The target was a GYD family protein from Chloroflexota.

Target sequence: MPTYVILMHWTDQGVRAAADSVTRYRQAKAMFEPAGAIFKGIWWTTGPYDLMAVVEAPDEETLSVSLLQLAGTGNIRTESYRAFTETEAEQLFNKLR

Starting binder sequence: SNDDEVDPDYVFRVRVQFKNGGEDTFIFATKRQAKRFIEKIRKYLEEVYGDEFEIRLSKVKIN

Nothing here was measured; every structure and every outcome is a computed prediction.

Trial 1 swapped binder phenylalanine 28 to arginine, on the second strand, where the ring had rested against target Glu60. Predicted affinity rose, and the variant became the parent sequence. Arg28 kept that contact and added a salt bridge, so the gain probably came from giving the acidic side chain a positive partner.

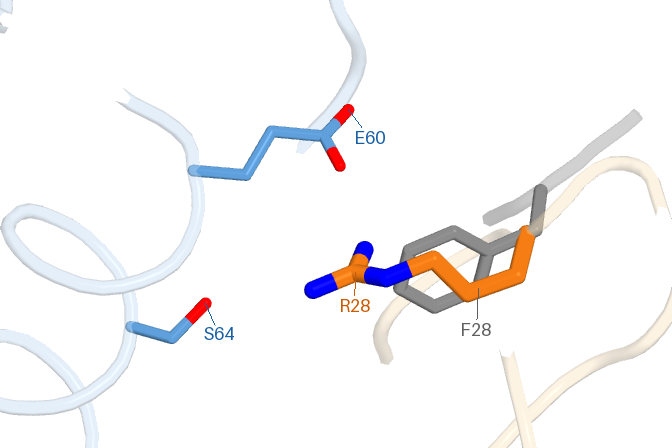
Phenylalanine 28 to arginine near target Glu60 and Ser64, with the old side chain gray, the new one orange and target residues blue. Here and below, any dashes link polar atoms that lie close in one sampled model; only those that persist from model to model count as bonds in the text.

Trial 2 combined phenylalanine 18 to leucine, glycine 21 to tryptophan and glycine 22 to tyrosine. First-strand Phe18 had touched target Ala71 and Gly72, while both second-strand glycines grazed target Thr11 and Arg77. The set was predicted to be severely damaging and was dropped. No reliable binding pose emerged, perhaps because large rings could not fit where the glycines had been.

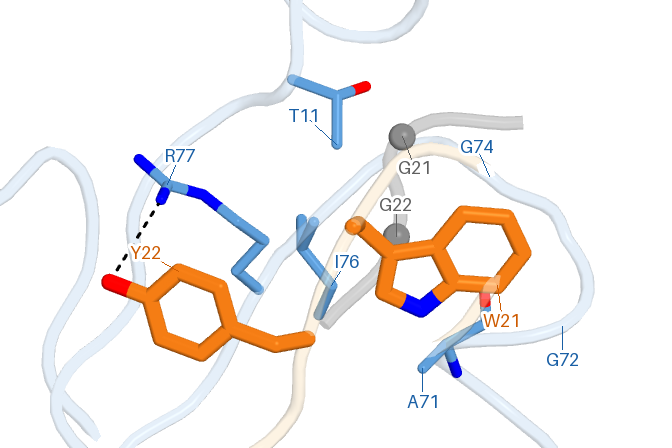
Glycine 21 to tryptophan and glycine 22 to tyrosine, near target Thr11, Gly74, Ile76 and Arg77.

Trial 3 changed threonine 25 to isoleucine, phenylalanine 26 to tyrosine and tyrosine 44 to phenylalanine. The binder's Thr25 had formed backbone hydrogen bonds with target Thr78 and Ser80, Phe26 had covered target Ser64, Leu67 and Leu68, and helical Tyr44 had met target Leu68. Predicted affinity fell steeply. The binder could not be placed with confidence; one possible cause was burial of a new hydroxyl at position 26.

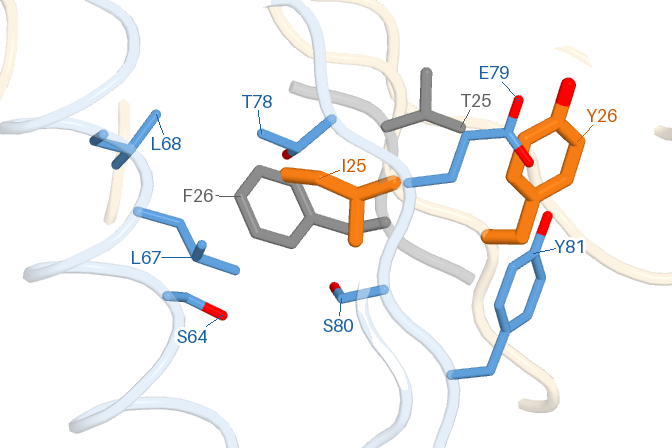
Phenylalanine 26 to tyrosine and threonine 25 to isoleucine, overlaid on the parent's pose beside target Leu67, Leu68, Thr78 and Ser80.

Trial 4 made three second-strand swaps: aspartate 24 to alanine, isoleucine 27 to leucine and arginine 28 to phenylalanine. Asp24 had touched target Leu67 and Leu68, hydrogen bonding to the latter's backbone and to target Thr78. Ile27 had met target Tyr81, and Arg28 had paired with target Glu60. The combination was predicted to be tolerated, and the parent sequence stayed. Leu27 preserved its contact, but Ala24 and Phe28 only brushed the target. The contacts did not explain why losing the salt bridge carried no net cost.

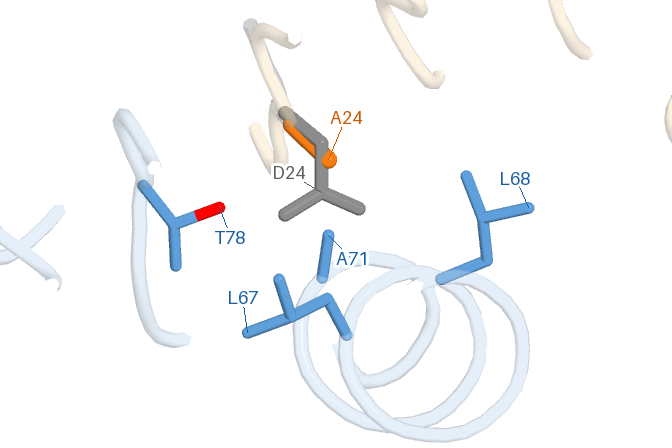
Aspartate 24 to alanine, with target Leu67, Leu68, Ala71 and Thr78.

In trial 5, lysine 40 to tyrosine replaced a binder helix residue that had formed a salt bridge with target Glu61. Predicted affinity held about level, and the swap was not kept. Tyr40 lay against target Glu61 and Val65, its broader packing plausibly making up for the lost charge pair.

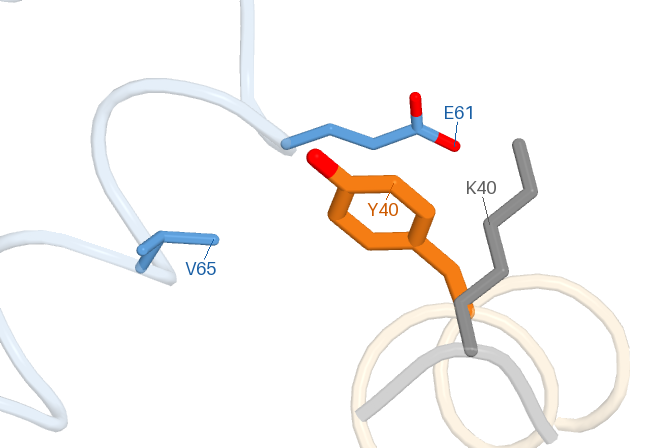
Lysine 40 to tyrosine beside target Glu61 and Val65.

Trial 6 paired phenylalanine 18 to methionine with tyrosine 49 to aspartate. Both rings had touched target Gly72, and Phe18 also target Ala71. The pair was predicted to be damaging. Met18 reached only Ala71, Asp49 on the helix had no stable contact, and binder Asp24 stopped packing against target Leu68. Thinner nonpolar cover over the target helix was a likely cause.

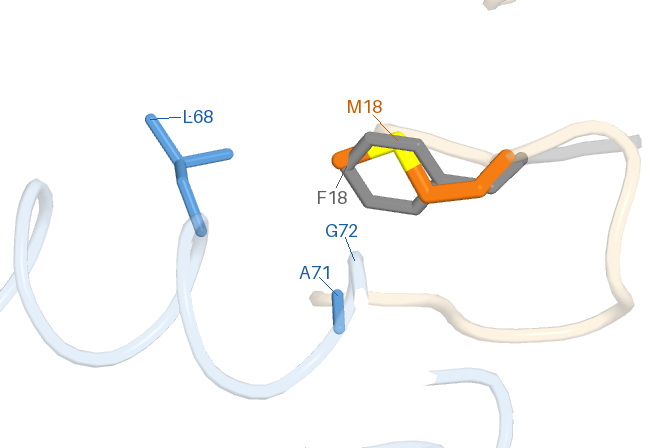
Phenylalanine 18 to methionine, with target Leu68, Ala71 and Gly72.

Trial 7 swapped asparagine 20 to histidine in a binder loop, where Asn20 had hydrogen bonded to the backbone of target Gly72 and rested on target Gly74. Predicted affinity fell. His20 lost the bond and merely skimmed target Gln13 and Gly74, suggesting that the small amide met the backbone in a way the ring could not.

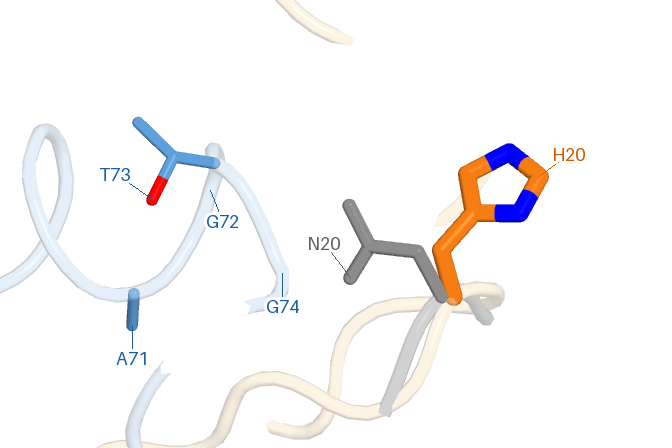
Asparagine 20 to histidine beside target Ala71 through Gly74.

Trial 8 joined glutamate 23 to lysine with tyrosine 44 to glutamine. Second-strand Glu23 had paired its backbone with target Ile76 and Thr78 and lain against target Arg77; Tyr44 had touched target Leu68. A large fall in predicted affinity followed, with no dependable pose. Lysine may have repelled Arg77, and glutamine may have covered Leu68 poorly, but the effects were not separated.

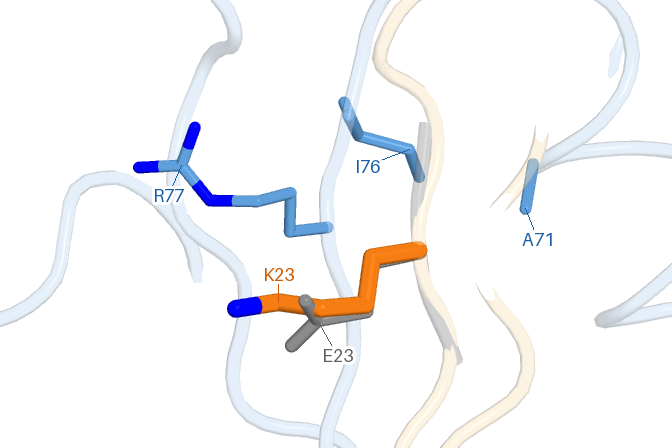
Glutamate 23 to lysine, with target Ala71, Ile76 and Arg77.

Trial 9 altered the binder helix with tyrosine 44 to asparagine and tyrosine 49 to serine. These rings had contacted target Leu68 and Gly72, respectively. The swaps were predicted to be damaging. Asn44 touched target Val65 instead, and Ser49 found no lasting partner. Short polar side chains apparently could not reach the surface the rings had covered.

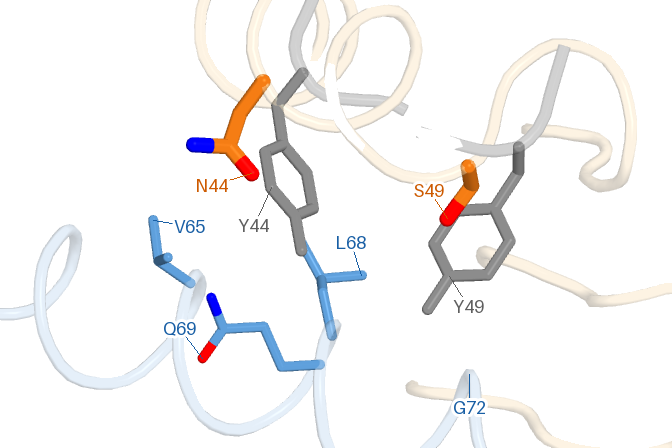
Tyrosine 44 to asparagine and tyrosine 49 to serine, near target Val65, Leu68 and Gly72.

Trial 10 combined aspartate 24 to alanine with tyrosine 44 to phenylalanine. Both old residues had touched target Leu68, with Asp24 also hydrogen bonding to its backbone and to target Thr78. Predicted affinity was essentially unchanged, so the parent sequence stood. Ala24 made only glancing contacts, while Phe44 spread over target Val65, Leu68 and Gln69. The aspartate's bonds seemed dispensable, perhaps because they barely repaid the cost of burying a carboxyl group.

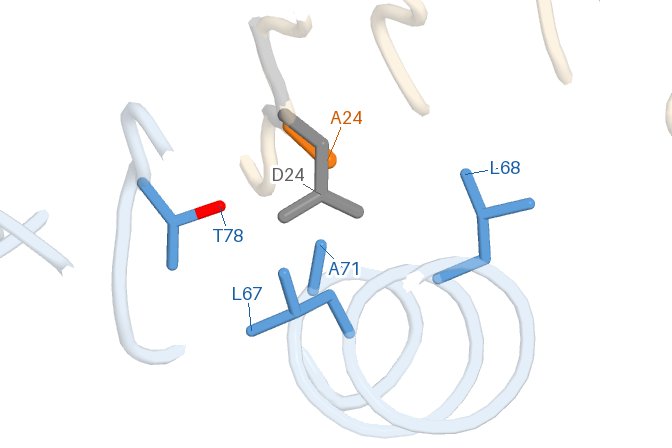
Aspartate 24 to alanine beside target Leu67, Leu68, Ala71 and Thr78.

Trial 11 brought together lysine 40 to tyrosine and tyrosine 49 to phenylalanine. Lys40 had paired with target Glu61, and Tyr49 had rested on target Gly72. This was predicted to be advantageous, and both swaps entered the parent sequence. Tyr40 covered target Glu61 and Val65, Phe49 stayed on Gly72, and binder Tyr44 gained a hydrogen bond to target Gln69. Since Tyr40 alone had been neutral, Phe49 probably mattered, by itself or in combination; a ring without a hydroxyl may better suit the flat surface at a glycine.

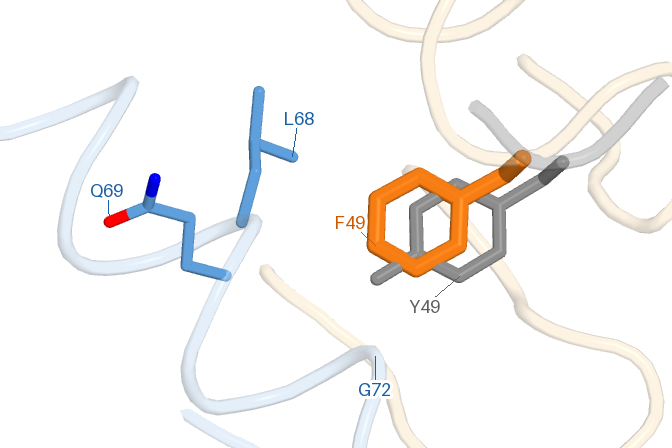
Tyrosine 49 to phenylalanine, with target Leu68, Gln69 and Gly72.

Trial 12 changed glutamine 17 to methionine, phenylalanine 18 to leucine and aspartate 24 to alanine. First-strand Gln17 had lacked a stable target contact, Phe18 had touched target Leu68, Ala71 and Gly72, and Asp24 had bonded to target Leu68 and Thr78. Predicted affinity rose, and all three were carried forward. Met17 found no steady partner, Leu18 touched only Ala71, Ala24 grazed the target, and binder Tyr44 lost its bond to target Gln69. These sparser contacts did not explain the gain, and no single swap could be credited.

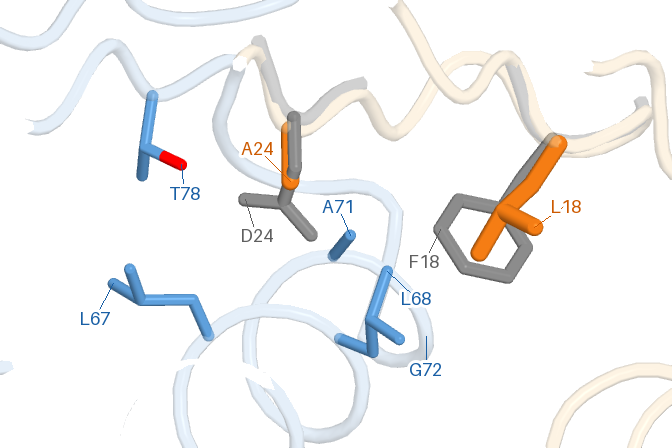
Aspartate 24 to alanine and phenylalanine 18 to leucine, near target Leu68, Ala71, Gly72 and Thr78.

Trial 13 swapped glycine 22 to phenylalanine, glutamate 23 to tyrosine and alanine 24 to histidine. Gly22 and Ala24 had lightly touched the target around Ala71, flanking Glu23 and its backbone bonds to target Ile76 and Thr78. The result was predicted to be highly damaging. No trustworthy complex was obtained, possibly because three bulky neighbors kept the binder strand too far from the target strand to pair.

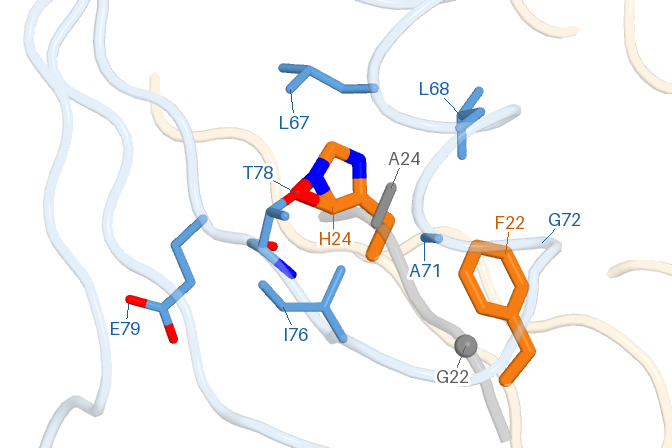
Alanine 24 to histidine and glycine 22 to phenylalanine, near target Leu68, Ala71, Ile76 and Thr78.

Trial 14 comprised glutamate 23 to methionine, arginine 28 to glutamine and tyrosine 44 to arginine. Glu23 had lain against target Arg77, Arg28 had paired with target Glu60, and Tyr44 had covered target Val65 and Leu68. Predicted affinity fell. Met23 kept the backbone pairing and Arg77 contact, Gln28 traded the salt bridge for a hydrogen bond, and Arg44 scarcely reached Val65. Weaker charge pairing and lost ring packing probably outweighed a new contact between binder Phe37 and target Glu60.

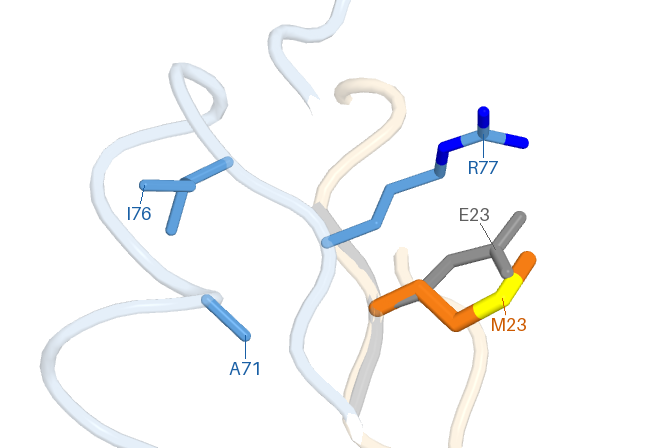
Glutamate 23 to methionine beside target Ala71, Ile76 and Arg77.

In trial 15, serine 58 to alanine altered a third-strand binder residue with no persistent target contact. The swap was predicted to be tolerated but was not retained. Ala58 did not engage the target either, which presumably explained the lack of effect.

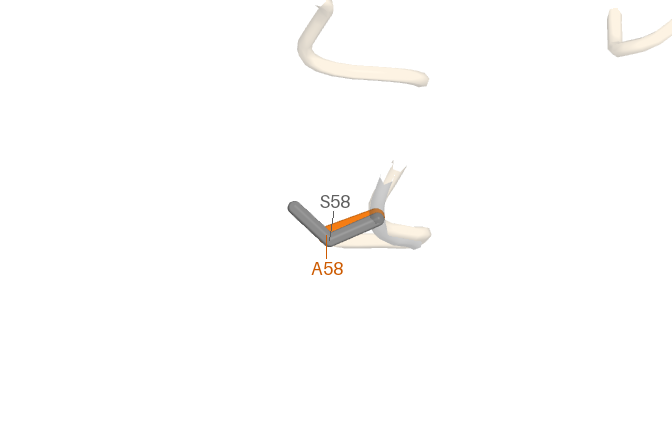
Serine 58 to alanine, with no target residue near enough to draw.

Trial 16 paired alanine 24 to methionine with isoleucine 41 to methionine. Ala24 had skimmed target Leu67, Leu68, Ala71 and Thr78, and helical Ile41 had pressed on target Leu68. Predicted affinity fell sharply. Met24 packed against target Ser64, Leu67 and Leu68, while Met41 only brushed Ser64. Binder Phe49 gained contact with Leu68, but binder Val16 and Phe26 lost it. The methionines appeared to have disrupted the fit around that leucine.

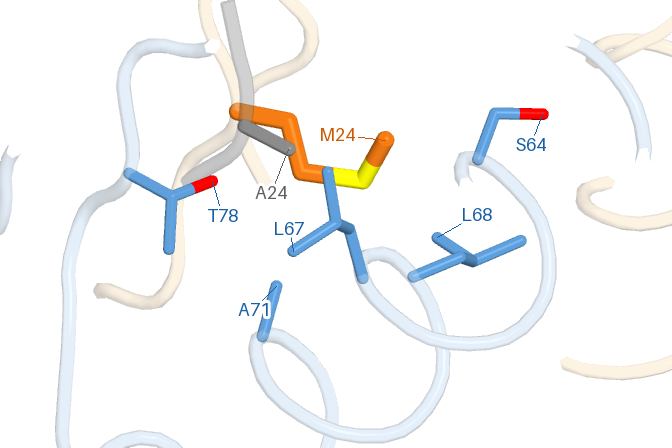
Alanine 24 to methionine, with target Ser64, Leu67, Leu68, Ala71 and Thr78.

Trial 17 swapped tyrosine 44 to phenylalanine alone, where the ring had covered target Val65 and Leu68. Predicted affinity hardly moved, and the parent sequence was kept. Phe44 retained both contacts and also touched target Gln69, implying that the ring mattered more than its hydroxyl.

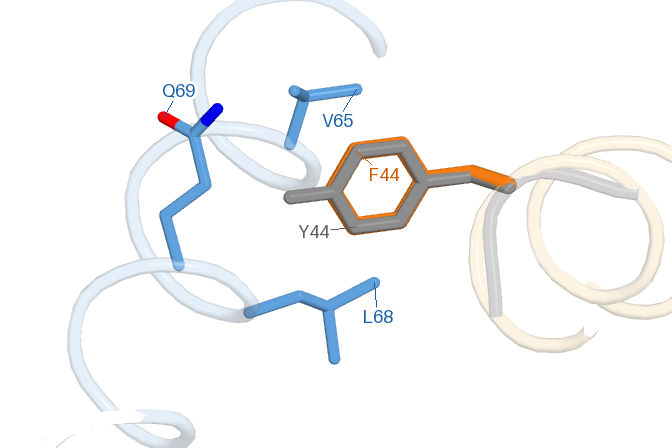
Tyrosine 44 to phenylalanine beside target Val65, Leu68 and Gln69.

The best design overall came from trial 12 and carried Met17, Leu18, Ala24, Arg28, Tyr40 and Phe49. Its interface was modelled with confidence, and its predicted affinity was far above that of the starting binder.

Final binder sequence: SNDDEVDPDYVFRVRVMLKNGGEATFIRATKRQAKRFIEYIRKYLEEVFGDEFEIRLSKVKIN

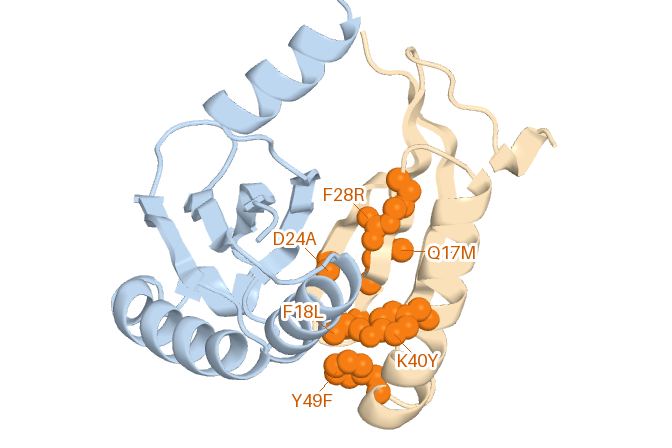
The final complex, with the target pale blue, the binder pale orange and side chains that differ from the start as orange spheres.

The predictions favored a binder that paired a strand with the target's strand and enclosed target Leu68 in nonpolar side chains. Binder Glu23 and Thr25 supplied the backbone bonds to target Ile76, Thr78 and Ser80, while binder Val16, Phe26, Ile41, Tyr44 and Leu45 surrounded the leucine. Around this core, the preferred binder residues were arginine at 28 facing target Glu60, asparagine at 20 for the backbone of target Gly72, an aromatic ring at 44 and phenylalanine at 49. Position 40 accepted lysine or tyrosine, and leucine at 18 served well alongside alanine at 24.

The changes to avoid in the binder were histidine at 20, bulky side chains at 21, 22 and 24, a positive charge at 23 beside target Arg77, and nonaromatic polar residues at 44 and 49. Tyrosine at 26 and methionine at 41 also warranted caution. Apart from histidine at 20, these warnings were inferred from combined swaps and were less certain for any one position.